Target, a YacL family protein from Vibrio: MEYEFTRNIFLGEYYVRCEMGYEVVARWLQEEIATSSDKIEQINEIISQSKSNPTKTFQYLGQEISVVFEDGEVLIRENCTGQPLELEEDFSIYESESESSCGLVDFESFLASWSEFIR

Starting nanobody: QVQLQESGGGLVQPGGSLRLSCAASGDTISRYSMGWYRQAPGHQRELVAVKNSDDVSAYTESVKGRFTISRDNARKMVYLQMNSLKPEDTAVYYCNALRGGAVSRDDSGWAYWGQGTQVTVSS

Here is the predicted structure of the unmutated complex.
């Protein structure tokens, strides 16, 4: 996954762009995480849990976009519109407007690059 | 480290209501995903409802619209309001805390569990 971070120095805003097919990943980082160090720390803890328990499924619930961790893969997808997330069938019955997946190592590097950029 | 104690279970008729409570002690719960799981005899423990550290709620399909999870971080309390109860809701209900804001369908090695409270829905 290729990505670029920029800062608008006039507005003090951060901007995330990902390669075609990964637009939901850019939206997730920009809209759900933004510059929150607390959320970044929470995601890093989930990454550690996923590495220690690779056959277990972990999910970080966002307001509009959620992230699923399983078997060294990361799935980023939009939530079902206007409804609470379904837990037991969430991984098989989401009607997502957009979703993307990448490897856990690549996702970790992506998040680490963001954390460094916003420092 | 978090210790959890459930209460509020009991016997209720179909269509009735119960409110489960989960009291936490030890760490503050603000950075935990708090959840309710249930286990009927002969079945695997299943996730019922969760409220993550960012106050996002999610429910299993069979309880959506009938159950409501809430939390009070200041009092270290988590609640499950159960309405329109059905015989299928009969189970031991467990409170769960998972650090890092994660949600998991399965037991995780990093989760803390309560002892459980019995809910029985029978005429």
């Amino acid at each position: 996954m290729e990505y670029e971070f920029t800062r608008n120095i006039f507005l003090g805003e951060y901007y995330v762009r990902c390669e075609m097919g990964y637009e939901v990943v850019a939206r997730w980082l920009q809209e759900e995480i933004a510059t929150s160090s607390d959320k970044i720390e929470q995601i890093n803890e989930i990454i550690s849990q996923s590495k220690s328990n690779p056959t277990k499924t972990f999910q970080y619930l966002g307001q509009e976009i959620s992230v699923v961790f399983e078997d060294g893969e990361v799935l980023i997808r939009e939530n079902c519109t206007g409804q609470p997330l379904e837990l037991e069938e969430d991984f098989s019955i989401y009607e997502s407007e957009s979703e993307s997946s990448c490897g856990l190592v690549d996702f970790e590097s992506f998040l680490a690059s963001w954390s460094e950029f916003i420092r | 480290q978090v210790q959890l104690q459930e209460s509020g279970g009991g016997l209720v008729q179909p269509g009735g209501s119960l409110r489960l409570s989960c009291a936490a002690s030890g760490d503050t719960i603000s950075r935990y995903s708090m959840g309710w799981y249930r286990q009927a005899p002969g079945h695997q423990r299943e996730l019922v409802a969760v409220k993550n550290s960012d106050d996002v709620s999610a429910y299993t399909e069979s309880v959506k619209g009938r159950f409501t999870i809430s939390r009070d971080n200041a009092r270290k309390m988590v609640y499950l309001q159960m309405n329109s109860l059905k015989p299928e809701d009969t189970a031991v209900y467990y409170c769960n805390a998972l650090r890092g804001g994660a949600v998991s369908r399965d037991d995780s090695g990093w989760a803390y569990w309560g002892q459980g409270t019995q809910v029985t829905v029978s005429s």

The site spans a helical face of the target (D38, K39, Q42, I46, Q49), the strand from F58 to L61 with its flanking loops, and a largely acidic loop from Q83 to D90. Numbering runs sequentially along each chain, with no antibody scheme. Every structure and every verdict on binding here is computed, and none is measured. Each variant is compared with its parent, the best design up to that point.

The first variant is G109M, in CDR3. The starting nanobody has no reliable placement on the target, so G109 has no contacts to describe. Honestly, the G109M mutant looks like an improvement in the prediction, and it becomes the parent. M109 lies against the target's N53, K56 and F58. A flexible hydrophobic side chain can cover an aromatic ring and the aliphatic part of a lysine, which probably gives CDR3 an anchor that glycine cannot supply.

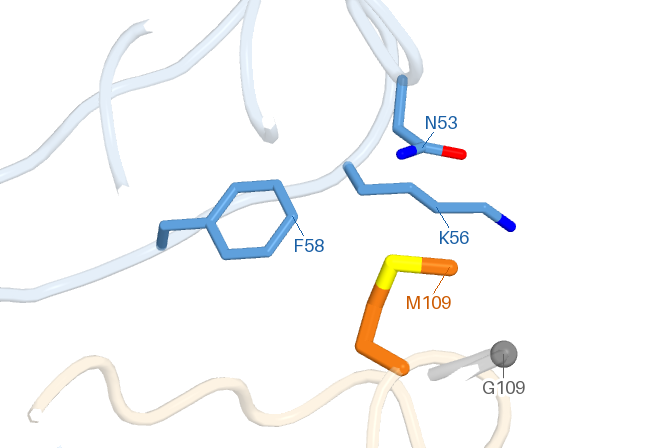
G109M near target N53, K56 and F58, with the old binder laid onto the new pose, the old residue in gray, the new in orange and the target's residues in blue. In every panel, a dashed line is a polar contact in that particular model; a bond that most other predictions lack is treated as absent in the text.

Next door, S108D replaces a serine that only grazes the target's K56. Flag on S108D: possible affinity gain in the model, so it is carried forward. D108 forms a salt bridge with K56, while the binder's D106 gives up its own bridge to that lysine and hydrogen-bonds to the target's T57 backbone. The binder's D54 also pairs with target K39. The gain may come from this whole rearrangement.

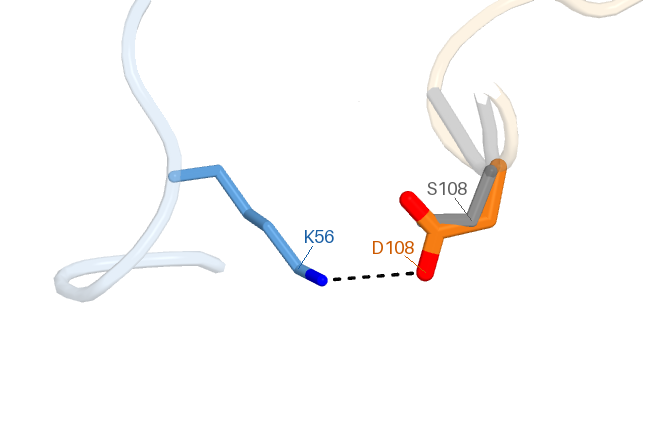
S108D beside target K56.

R105T shortens a CDR3 arginine that brushes the target's T57, L87, E88 and E89. Predicted consequence of R105T: greatly weakened binding. T105 makes no lasting contact. The binder's D54 loses its salt bridge to target K39 and its backbone hydrogen bond to Q63, and the binder's Y59 leaves target P84. Light as its contacts are, a long positive side chain may help hold the nanobody against the acidic loop.

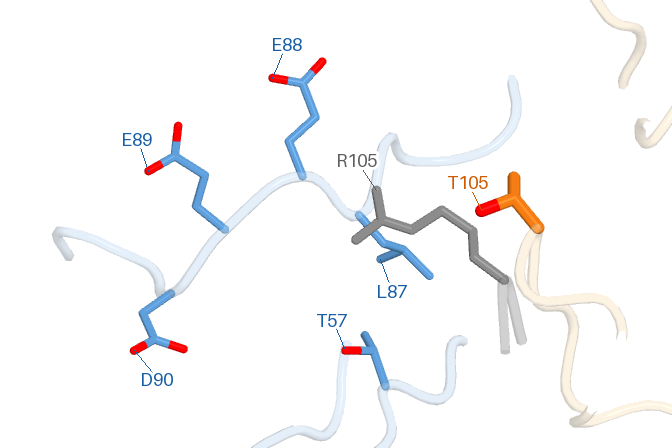
R105T with target T57, L87, E88, E89 and D90.

D106N neutralizes the aspartate that rests on the target's K56 and hydrogen-bonds to the T57 backbone. When D106N is introduced into the parent, predicted binding is sharply weakened. The variant has no dependable pose. Asparagine is nearly the same shape, so the negative charge near K56 may matter even without a direct salt bridge.

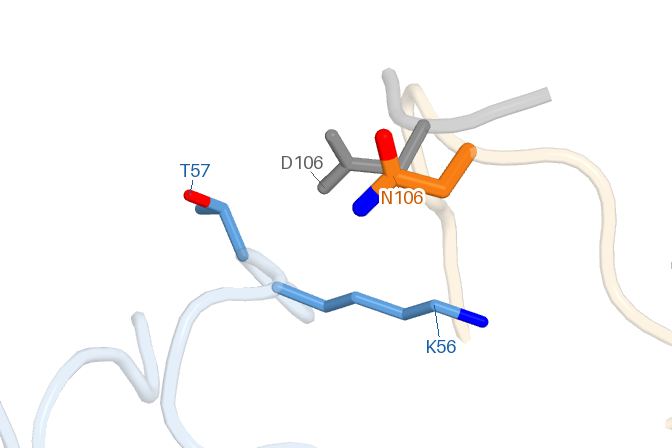
D106N with target K56 and T57.

In CDR2, V56T alters a valine that sits against the target's L61, G62 and Q63. Taken on its own, V56T appears to strongly disfavor binding in the model. The nanobody no longer settles in a clear position. Threonine swaps a methyl for a hydroxyl, which is probably costly to bury beside L61.

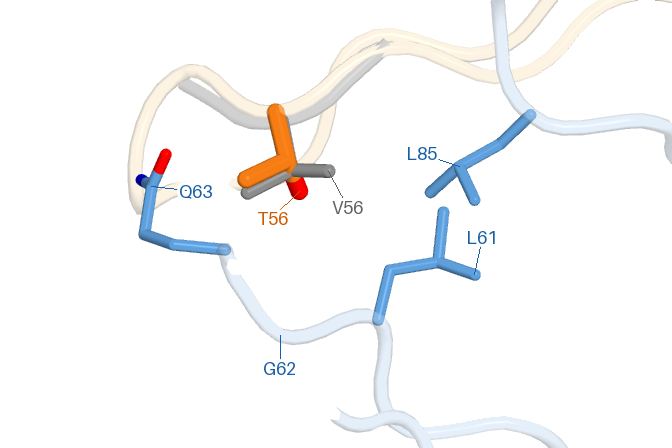
V56T, laid onto the parent's pose, with target L61, G62, Q63 and L85.

S104V changes a CDR3 serine that hydrogen-bonds to the target's T57 backbone. Honestly, the S104V mutant looks like a big step backward for predicted binding. No convincing pose remains. Valine has no hydroxyl to offer the backbone, and its branching may also crowd a close approach.

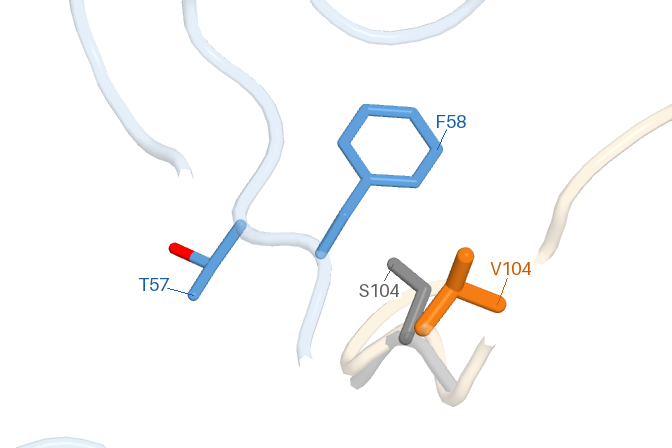
S104V with target T57 and F58.

A102V enlarges a CDR3 alanine that touches I46 on the target's helix. Flag on A102V: possible large affinity loss, as modelled. V102 makes a backbone-to-backbone hydrogen bond with target Q59 but loses the I46 contact. The space between helix and strand may fit only a methyl group, so that extra bulk shifts the loop.

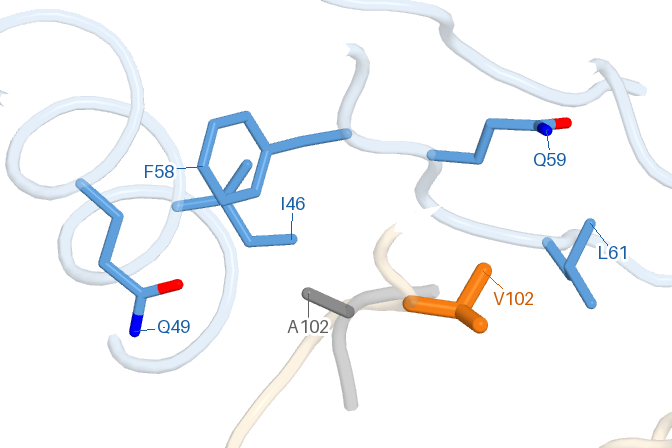
A102V with target I46, Q49, F58, Q59 and L61.

G100K puts a lysine where a CDR3 glycine skims the target's Q42, E45 and I46. Computed consequence of G100K: much weaker binding. The variant cannot be placed with confidence, although E45 might seem a natural charge partner. The loop may need glycine's backbone freedom, or may have no room for a long side chain.

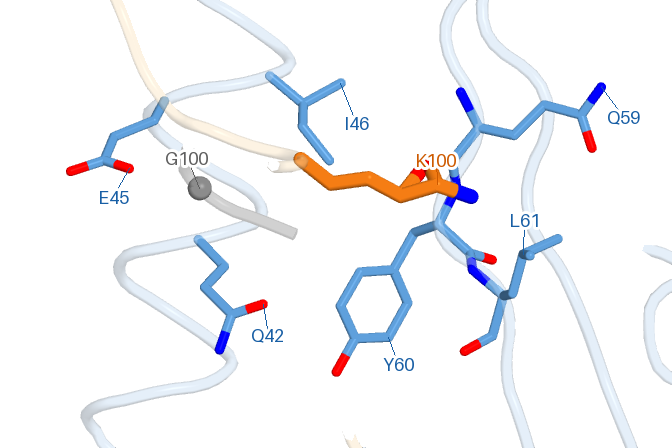
G100K with target Q42, E45, I46, Q59, Y60 and L61.

In CDR1, R31T removes an arginine that forms salt bridges with the target's D38 and E41. When R31T is introduced, predicted binding is left essentially unchanged, and the parent keeps R31. T31 has no persistent contact, and the binder's Y59 comes off target P84. The bridges probably add little, as is common for charge pairs that must compete with water.

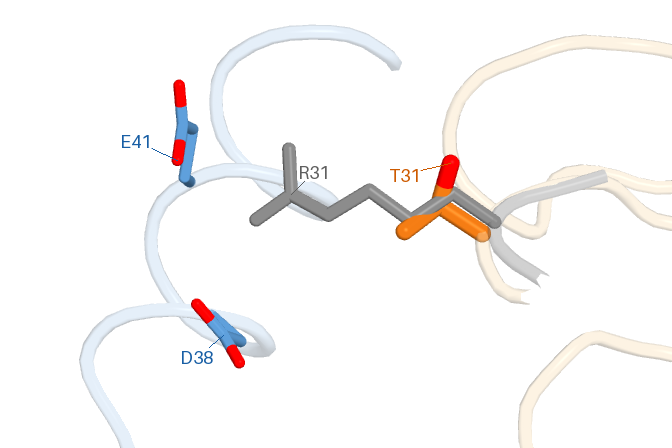
R31T with target D38 and E41.

G101A adds a methyl to a CDR3 glycine whose backbone hydrogen-bonds to the target's Q42. Taken on its own, G101A appears to favor binding in the prediction, and it joins the parent. A101 keeps that bond and nestles against target Q42 and Y60. The binder's A58 and V103 gain contact with target L61 and Q59 respectively, while the bridge from binder D54 to target K39 goes. The methyl likely fills a small gap and may stiffen the loop.

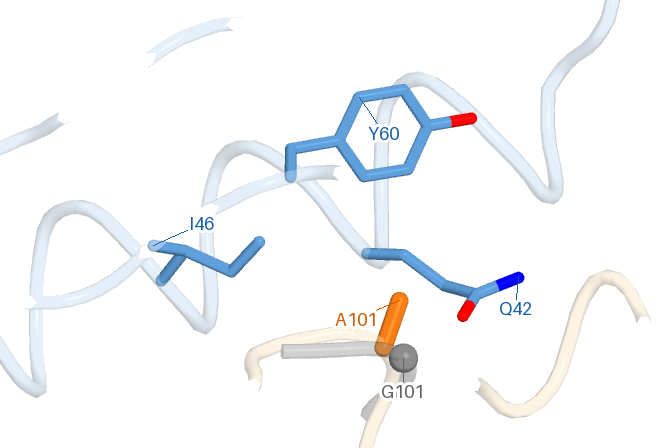
G101A with target Q42, I46 and Y60.

S57A strips the hydroxyl from a CDR2 serine in marginal contact with the target's L85. Honestly, the S57A mutant looks like a wash in the model, so S57 stays. A57 has no steady partner, and the binder's R105 loses its packing and hydrogen bond with target E88. Neither the hydroxyl nor that particular arginine contact seems to carry much.

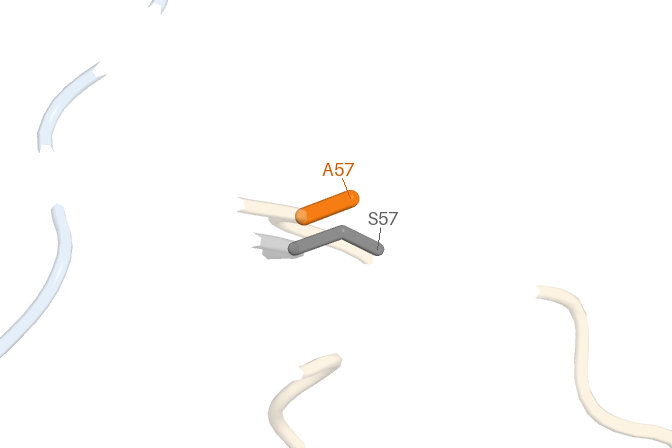
S57A, with no target residue close enough to draw.

N52T replaces a CDR2 asparagine that hydrogen-bonds to the target's L61 backbone. Flag on N52T: a steep predicted loss of affinity. T52 touches L61 without making the bond, and the contacts that binder A58 and V103 make with target L61 and Q59 disappear. Threonine is probably too short to replace the amide, which may set the alignment of both loops on the strand.

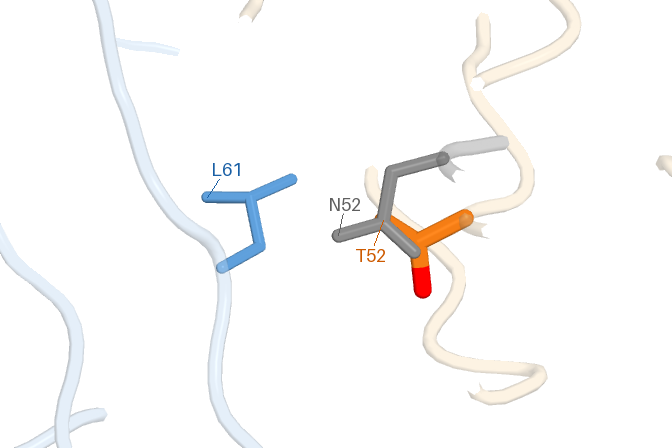
N52T beside target L61.

D106Q returns to the aspartate lying on the target's K56 and bonded to the T57 backbone. Expected consequence of D106Q: weakened binding. Q106 keeps both contacts, but binder R105 loses its hydrogen bond to target E88 and binder M109 leaves target N53. Both neutral amides fall short of aspartate, which again suggests a role for the charge. Glutamine's smaller penalty is hard to interpret because the two variants have different parents.

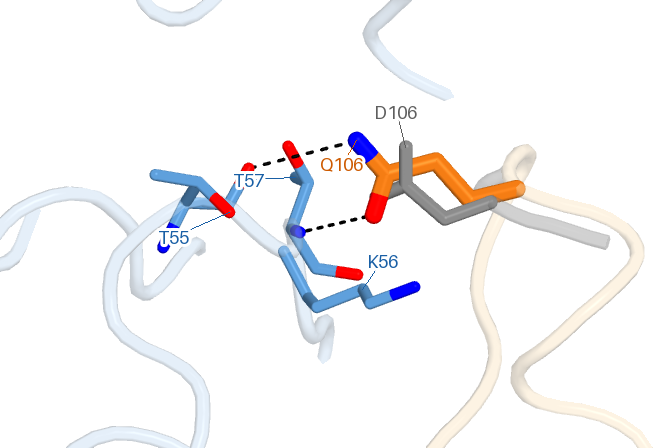
D106Q with target T55, K56 and T57.

V50Y puts an aromatic ring in place of a CDR2 valine that contacts the target's L87. When V50Y is introduced into the parent, modelled binding is severely weakened. Y50 meets target L61 instead of L87. The ring is probably too large for the valine's place, and the new contact does not appear to compensate.

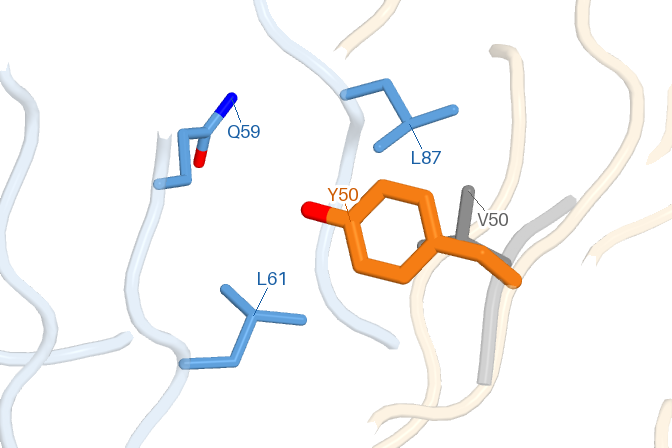
V50Y with target Q59, L61 and L87.

A111D adds a negative charge at a CDR3 position with no consistent target contact. Taken on its own, A111D appears to favor predicted binding, and it is kept. D111 also stays clear of the target, and the backbone hydrogen bond from binder A101 to target Q42 is lost. The contacts do not explain the gain.

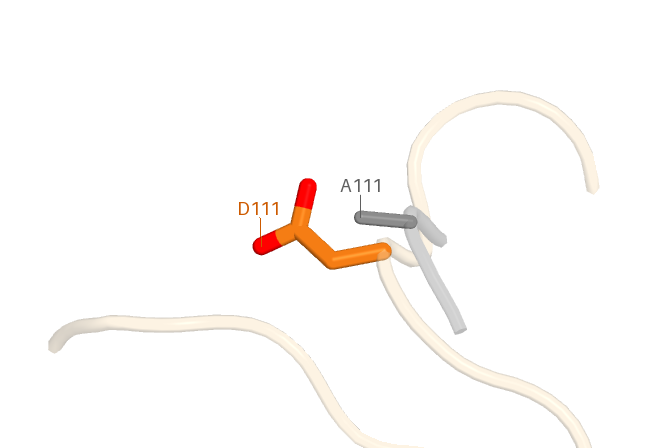
A111D, with no target residue near enough to draw.

The best design carries G101A, S108D, M109 from the G109M mutation, and A111D, all in CDR3. It is predicted to bind far better than the start, with a confidently modelled interface.

Final nanobody: QVQLQESGGGLVQPGGSLRLSCAASGDTISRYSMGWYRQAPGHQRELVAVKNSDDVSAYTESVKGRFTISRDNARKMVYLQMNSLKPEDTAVYYCNALRGAAVSRDDDMWDYWGQGTQVTVSS

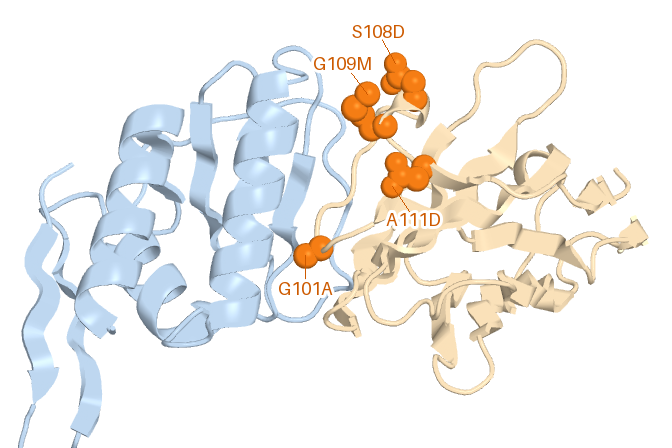
The final complex, with the target in pale blue, the binder in pale orange and the side chains that differ from the start as orange spheres.

The predictions favor a binder that grips the target's K56 to L61 segment with both CDR3 and CDR2. In CDR3, they favor glycine at 100 and alanines at 101 and 102, where the loop meets target Q42, I46, F58 and Y60. V103 pairs backbones with target Q59, and S104 and D106 hydrogen-bond to the T57 backbone. Around target K56, the preference is for aspartates at 106 and 108 and a hydrophobic methionine at 109 that also reaches F58. Aspartate at 111 is favored for no evident reason.

In CDR2, the predictions favor the N52 amide on the target's L61 backbone and compact nonpolar valines at 50 and 56. Binder L47, A58 and Y59 cover the target's P84, L85 and L87, though none is tested by mutation, and the long, basic R105 is preferred beside the acidic loop. Positions 31 and 57 tolerate the substitutions tried. The changes to avoid, by these predictions, are large or branched side chains at 100 and 102, a ring at 50, a hydroxyl at 56, shortening R105, neutralizing D106, and losing the hydrogen bonds that N52 and S104 make to the target's backbone.